# Designing a minibinder against YbaB

An aspartate in a loop stands out at one end of an otherwise largely helical binding site on YbaB, a nucleoid-associated protein from Actinomycetes. This review follows mutations to a 63-residue minibinder modelled against that site. All structures and effects on binding were computed rather than measured, and may be mistaken.

Target sequence: MVEALGRTPEEIRQTLRKQMAEAEKRASDARELVDLIKNAKASGFDSRREVEVEVDPDGRLVKLSIDDEALEDADARDVEDAIMEAYADAGRNMRDYIHRQTTERFGDDGGTLKDYLTNLDANLGSLGR

Starting binder: MREFILELIPESPEVYDEIADIIVEIAKENPGSITIVGFLQAIYEDIMQAKEERRNQLIDLLN

Predicted structure:
């Protein structure tokens, strides 16, 4: 058997093993990322830090907290504006968290992950607008 | 040599399908999250692209 031909059966098997291992690693990394995201929460605040909003990964409101002292001189419009501002901030923080966790594990490769990250920006980076 | 290469080929595409099935199962476990399902769809498409690239590599080896 002449192994100097550059495409030996063993070289072909080694390439297959490498591609299979890479695909398997992506499945394992995907499960880890889903587990991290599944229970993630992100907080946001208005500019005076009088209102806190927490959101889940899909932008659902899971906590709203308003400082009692903030209500002493605020009308309803002021409080409503602060809530929307905190909600927007929470959305941006969740987007940033998921973006970081995703790129740390998968890089910022083009194609499908870039499209996913673009949609994430649209879905979470624009809350409250 | 050509027959030998073909004997190696049939065992690989099924691994990609098995891994893709794992991704689908994870998505079924998370039906209420657009964010999680969107991520898993992107990974699934990467796996399918890798499978197609592998098929093209094997075709090129036969030529």
């Amino acid at each position: 058997m002449v192994e100097a031909l550059g495409r030996t059966p063993e070289e072909i098997r080694q390439t297959l093993r490498k591609q299979m291992a890479e695909a398997e690693k992506r499945a394992s990394d995907a499960r880890e990322l889903v587990d991290l995201i599944k229970n993630a929460k992100a907080s946001g605040f208005d500019s005076r830090r009088e209102v806190e909003v927490e959101v889940d990964p899909d932008g659902r409101l899971v906590k709203l907290s308003i400082d009692d002292e903030a209500l002493e001189d605020a009308d309803a419009r002021d409080v409503e504006d602060a809530i929307m501002e905190a909600y927007a901030d929470a959305g941006r923080n969740m987007r940033d968290y998921i973006h970081r966790q995703t790129t740390e594990r998968f890089g910022d490769d083009g194609g499908t992950l870039k499209d996913y990250l673009t949609n994430l920006d649209a879905n979470l980076g624009s809350l409250g607008r | 040599m050509r027959e030998f290469i073909l004997e190696l080929i049939p065992e690989s595409p099924e691994v990609y399908d098995e891994i893709a099935d794992i991704i689908v199962e994870i998505a079924k476990e998370n039906p209420g999250s657009i964010t999680i399902v969107g991520f898993l769809q992107a990974i699934y498409e990467d796996i399918m692209q890798a499978k197609e690239e592998r098929r093209n590599q094997l075709i090129d080896l036969l030529n």

That aspartate, target D58, formed hydrogen bonds with binder S33, I34 and T35, where a loop led into the second helix. Further along that helix, binder F39 sat among hydrophobic target side chains, and binder D46 paired with target R26. The binder's first helix lay along the target from P9 to V34. Each round began from the working design, meaning the best design so far.

## Round 1: E18->R

Binder E18, in the first helix, had no lasting contact with the target. Reversing its charge was predicted to be very harmful. The arginine lay against target M20 and formed a salt bridge with E24, but the binder shifted and its I43 left target F106. The new pairing may have come at the expense of the overall fit.

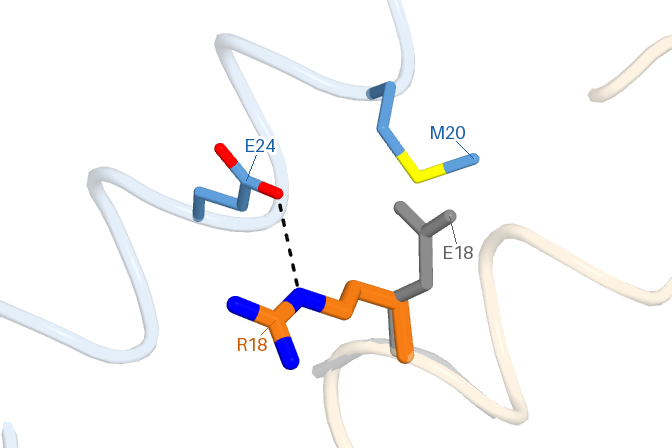
E18->R near target M20 and E24, with the old binder laid onto the new pose, the old side chain in gray, the new one in orange and target residues in blue. Throughout, dashed lines are the polar contacts of just the one model drawn; the text counts only contacts that most of the models share.

## Round 2: N30->S + F39->L + I43->Y

Binder N30, in the loop, grazed target V34 and K38. In the second helix, F39 nestled among target A30, L33, V34, F106, L113 and Y116, while I43 met target F106. The combination was predicted to be severely harmful. In a shifted pose, S30 grazed target V34, L39 reached only target I98 and Y116, and Y43 kept target F106 while hydrogen bonding to R26. Lost aromatic packing was a plausible cause, though no mutation was isolated.

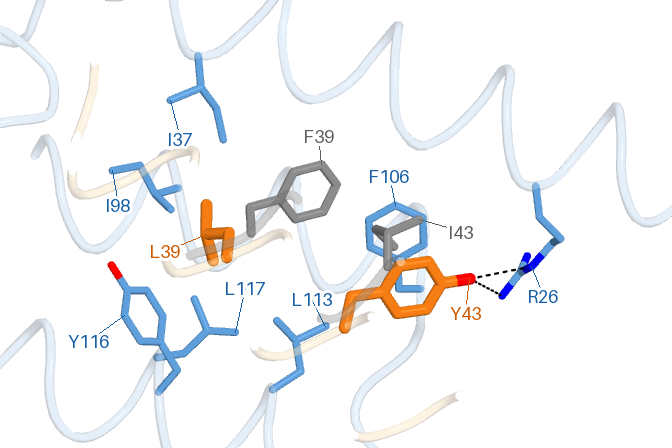
F39->L + I43->Y with target R26, I98, F106 and Y116.

## Round 3: D60->K

Binder D60, late in the second helix, made no stable target contact. Lysine there was predicted to be harmless, leaving the design about level. It made no stable contact either, which probably explained the tolerance. The mutation was not carried forward.

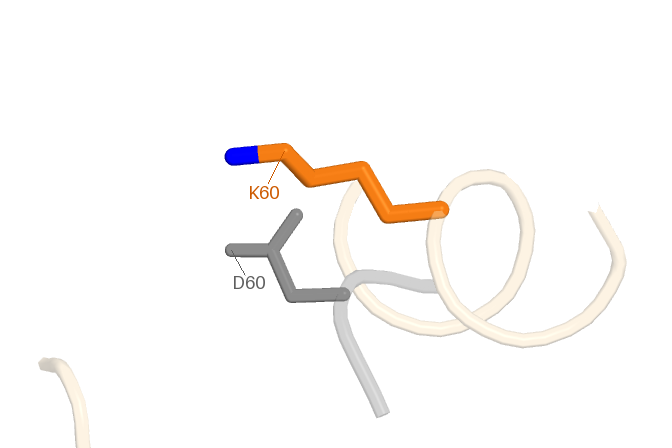
D60->K, with no target residue near enough to draw.

## Round 4: I23->R + N30->S + T35->L

Binder I23 rested on target A27, N30 brushed target V34 and K38, and T35 hydrogen bonded to target D58 and the backbone of P57. Together the mutations were predicted to be very harmful. The binder could not be placed reliably. Putting a charge against a small nonpolar residue and removing the threonine hydroxyl could both have contributed.

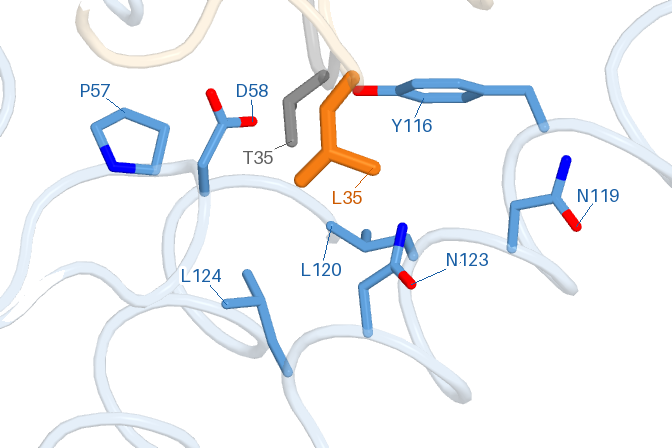
T35->L with target P57, D58, Y116 and L120.

## Round 5: F39->V

Binder F39 spanned the hydrophobic pocket between target A30, L33 and V34 and target F106, L113 and Y116. Shrinking it to valine was predicted to be harmful. V39 retained only target Y116, and the binder moved, losing the contact of V15 with target M20 and the backbone hydrogen bond from G32 to target R60. Valine was probably too short to fill the pocket.

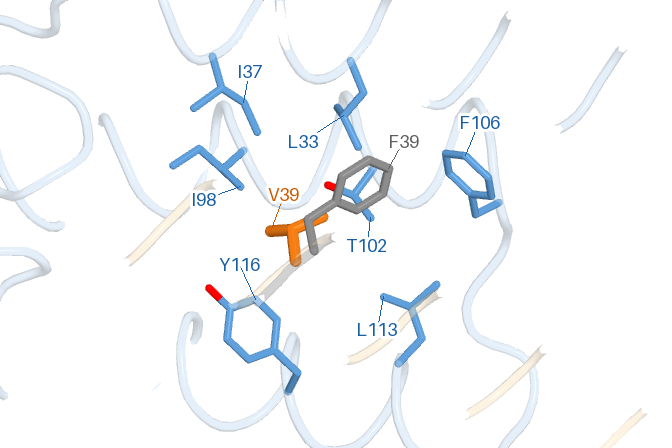
F39->V among target L33, F106, L113 and Y116.

## Round 6: I5->W + I19->N + L40->M

In the binder's first helix, I5 skimmed target I12 and I19 lay on target A23 and E24; in the second, L40 met target V34. This set was predicted to be strongly harmful. No dependable pose emerged, so contacts could not explain it. A polar asparagine on the packing face was one possible cause.

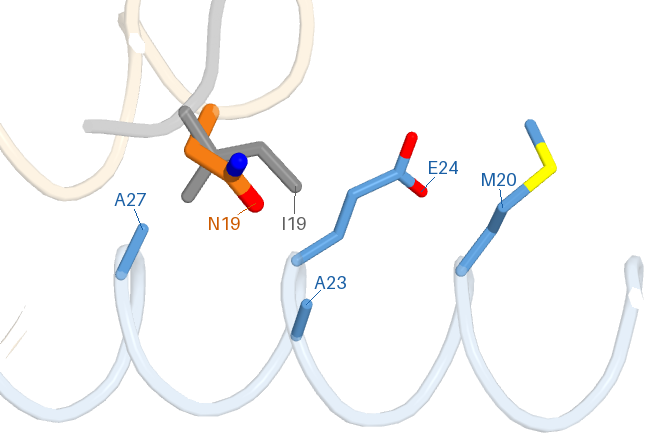
I19->N near target M20, A23, E24 and A27, with the variant laid onto the earlier design's pose.

## Round 7: F39->Y

This mutation added a hydroxyl to binder F39, whose ring lay among target residues including L33, F106 and L113. The addition was predicted to be very harmful, and the binder's placement became uncertain. A buried hydroxyl gives up its bonds to water, and this mostly nonpolar pocket may have offered little in return.

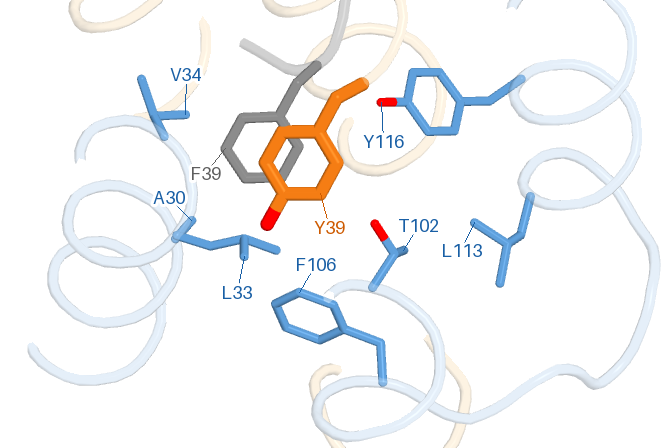
F39->Y with target L33, T102, F106 and L113.

## Round 8: S33->F

Binder S33, in the loop, hydrogen bonded to target D58. Phenylalanine in its place was predicted to be severely harmful. There was no trustworthy pose to inspect, but the ring could not replace the serine's hydrogen bond and may also have crowded the loop.

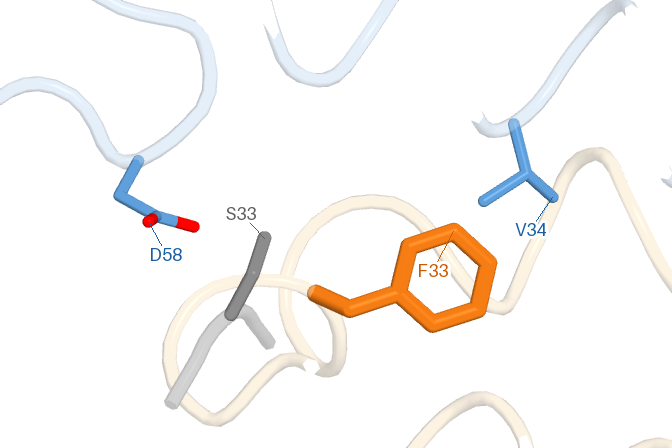
S33->F beside target V34 and D58.

## Round 9: F39->W

Tryptophan replaced binder F39 in the pocket lined by target A30, L33, V34, F106, L113 and Y116. The larger ring was predicted to be very harmful. It kept most of those neighbors and hydrogen bonded to target T102, but the pose changed and binder I43 lost target F106. The pocket apparently could not take the extra bulk without disturbing nearby packing.

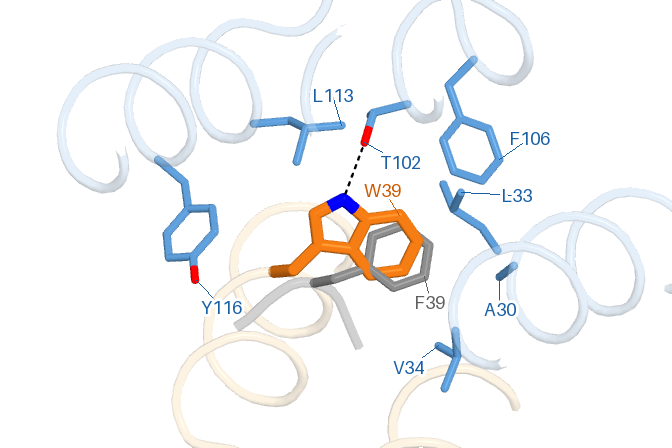
F39->W among target L33, V34, T102, F106 and Y116.

## Round 10: I23->F

Binder I23, in the first helix, rested on target A27. Phenylalanine was predicted to be helpful, and this variant replaced the starting binder as the working design. The ring covered both A27 and A30 of the target, whose small side chains probably left room for a broad, flat partner. Binder V15, Y16 and I19 gained contacts with target E24, M20 and A27, respectively, although binder I36 lost target I37.

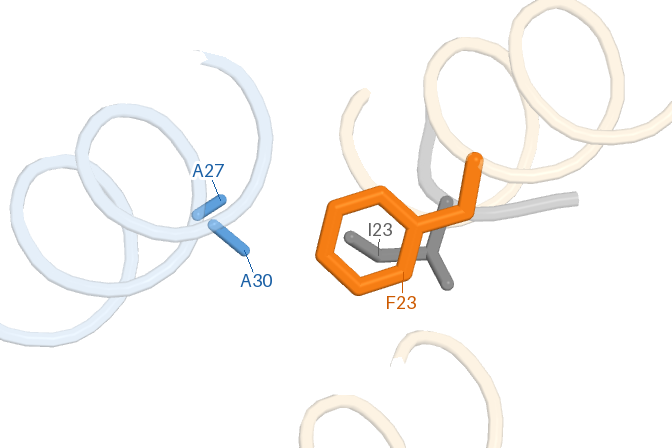
I23->F beside target A27 and A30.

## Round 11: L8->S + I19->K + R54->T

In the working design, binder L8 touched target P9, I19 lay on target A23 and A27, and R54 leaned on target T15 and Q19. Changing all three was predicted to be very harmful. S8 only grazed target L16, K19 kept its packing and formed a salt bridge with target E24, and T54 hydrogen bonded to target Q19. Binder V15, Y16 and I43 each lost packing, which the new polar contacts seemingly did not repay.

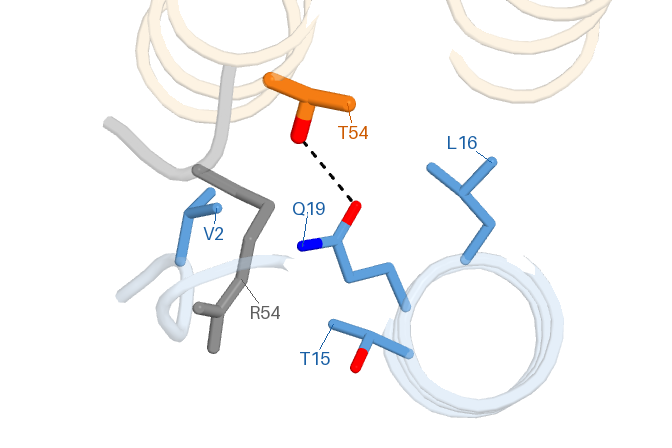
R54->T with target V2, T15, L16 and Q19.

## Round 12: I26->K + F39->I + E45->L

Binder I26 contacted target R31 and V34, F39 occupied the hydrophobic pocket, and E45 lay against target T112. The three mutations were predicted to be severely harmful, and no reliable pose was found. Losing the ring at 39 fitted earlier results, though a lysine near target R31 could also have added repulsion.

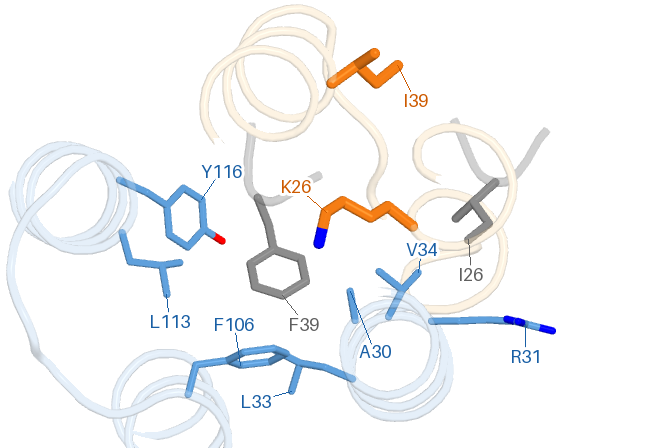
F39->I + I26->K near target R31, V34, F106 and Y116, with the variant laid onto the earlier design's pose.

## Round 13: Y16->F + I19->L + F39->G

Binder Y16 touched target M20 and A23, I19 touched target A23 and A27, and F39 sat in its pocket. This combination was predicted to be very harmful. The binder shifted: F16 had no steady partner, L19 met target R26 and A27, and G39 scarcely reached target Y116. Emptying the pocket was a likely contributor, and glycine may also have loosened the helix.

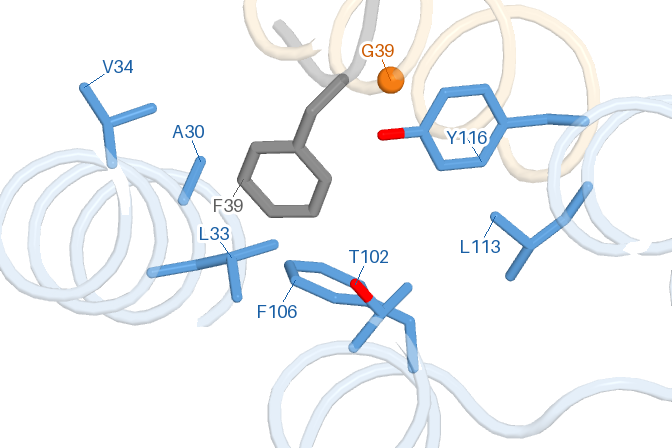
F39->G with target L33, V34, F106, L113 and Y116.

## Round 14: I19->L + I22->E + T35->I

Binder I19 lay on target A23 and A27, and I22 brushed target R31. Binder T35 hydrogen bonded to target P57, D58 and Y116. The mutations were predicted to be harmful as a group. L19 kept only target A23, while E22 formed a salt bridge with target R31. I35 retained its backbone bond to target D58 and reached L120 and N123, but lost the threonine's other hydrogen bonds. Those losses may have outweighed the new salt bridge.

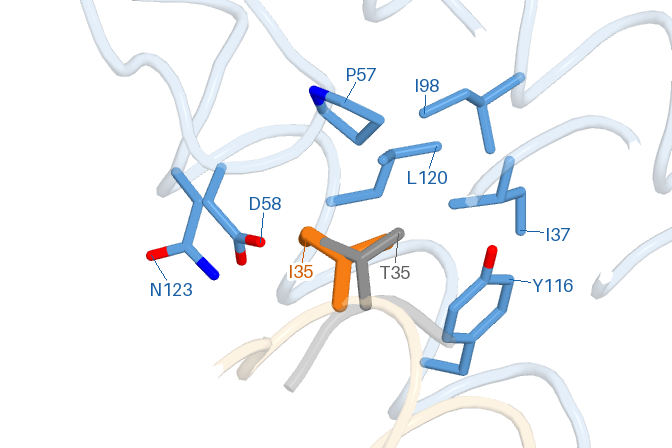
T35->I with target P57, D58, Y116, L120 and N123.

## Round 15: V15->F + I26->L + I43->M

Binder V15 contacted target M20 and E24, I26 contacted target R31 and V34, and I43 contacted target A30, F106 and L113. These swaps were predicted to be helpful, and all three entered the working design. F15 added target A23, L26 kept only target R31, and M43 exchanged target A30 for R26. Binder M1 also settled against target T8, P9 and I12, while a few contacts elsewhere were lost. Better nonpolar fit was a reasonable explanation, but no single mutation could be credited.

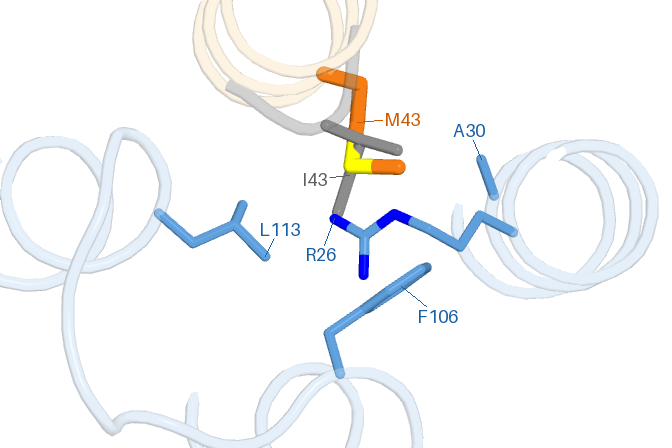
I43->M with target R26, A30, F106 and L113.

## Round 16: E18->R + I19->L + I34->Q

Binder E18 had no steady partner, I19 covered target A23, E24 and A27, and the backbone of I34 bonded to target D58. The set was predicted to be strongly harmful. R18 found no partner, L19 lost target A27, and Q34 kept the backbone bond. Binder L8, A42 and L58 lost packing elsewhere, but the modest local changes did not readily explain so large an effect.

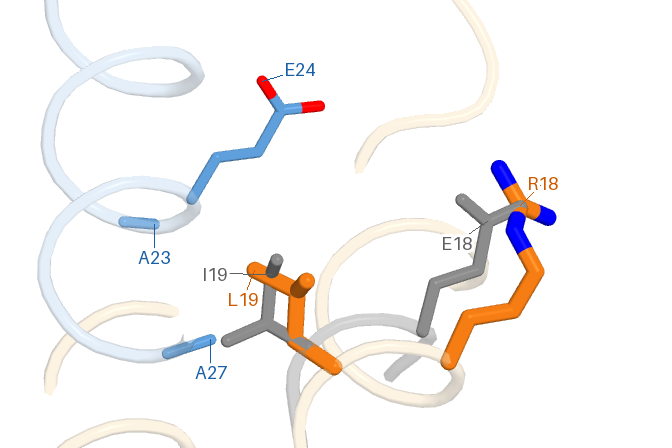
I19->L + E18->R near target A23, E24 and A27.

## Round 17: F15->V + T35->I + E45->D

Binder F15 covered target M20, A23 and E24, T35 bonded to target P57, D58 and Y116, and E45 rested on target T112. Replacing them was predicted to be harmful. V15 held only target M20, and I35 lay against target D58 and L120, keeping just its backbone hydrogen bond to D58. D45 lost steady contact, and binder A42 came away from target T112 and L113. The cost may have been spread over all three sites.

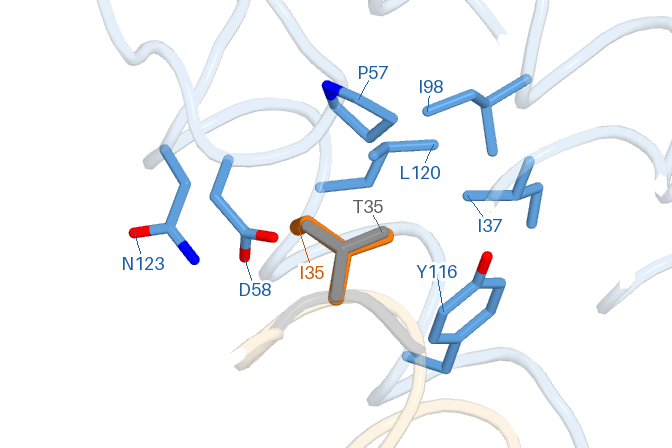
T35->I beside target P57, D58, Y116 and L120.

## Round 18: F4->Y + F15->K + G38->M

Binder F4 touched target P9, I12 and R13, F15 covered target M20, A23 and E24, and G38 skimmed target Y116. The combination was predicted to be harmless but no real gain, so the working design stayed. Y4 lost target R13 but hydrogen bonded to the backbone of P9, K15 kept only target M20, and M38 reached target Y116 and N119. Gains and losses may have cancelled.

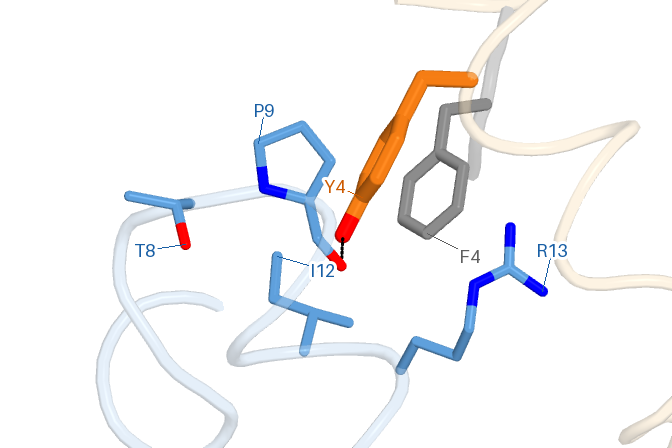
F4->Y with target T8, P9, I12 and R13.

## Round 19: I19->L + F23->I + D46->E

Binder I19 lay on target A23, E24 and A27, F23 covered target A27 and A30, and D46 formed a salt bridge with target R26. These mutations were predicted to be very harmful. L19 kept only target A23, I23 hardly reached target A30, and E46 lost the salt bridge, merely brushing target T112 and L113. Undoing the aromatic gain at 23 probably compounded the other losses.

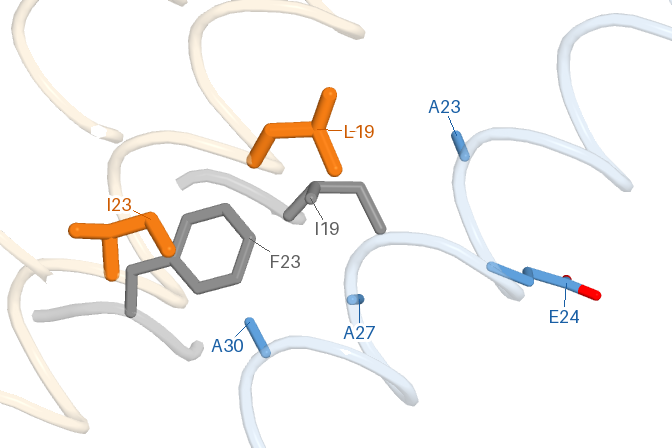
I19->L + F23->I with target A23, E24, A27 and A30.

## The design with V15->F + I23->F + I26->L + I43->M

The best design came from round 15 and included the mutation from round 10. Its modelled interface was confident, and it was predicted to be far better than the starting binder.

Final binder: MREFILELIPESPEFYDEIADIFVELAKENPGSITIVGFLQAMYEDIMQAKEERRNQLIDLLN

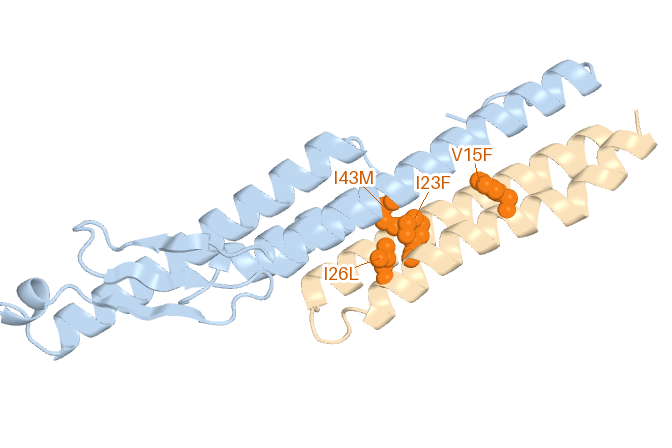
The whole final complex, with the target in pale blue, the binder in pale orange and the side chains changed from the start as orange spheres.

## What this target wants from a binder

The predictions favored phenylalanine at binder position 39, in the pocket formed by target A30, L33, V34, F106, L113 and Y116. Valine, tyrosine and tryptophan were each predicted to be harmful alone, suggesting that both size and polarity mattered. Beside target D58, they favored small hydroxyl side chains at binder S33 and T35, although only S33 was changed alone.

Along the first helix, the predictions favored nonpolar coverage of the target's alanines, most clearly binder F23 over target A27 and A30. Binder F15, L26 and M43 were favored as a set. Keeping binder I19, and D46 opposite target R26, also looked prudent, though every replacement there came with other mutations.

The predictions weighed against resizing the pocket residue, putting bulky nonpolar groups beside target D58, and trading packing for new salt bridges to target E24 or R31. They favored a binder that kept the pocket filled and the loop hydrogen bonds intact, with added hydrophobic bulk where small target side chains left room.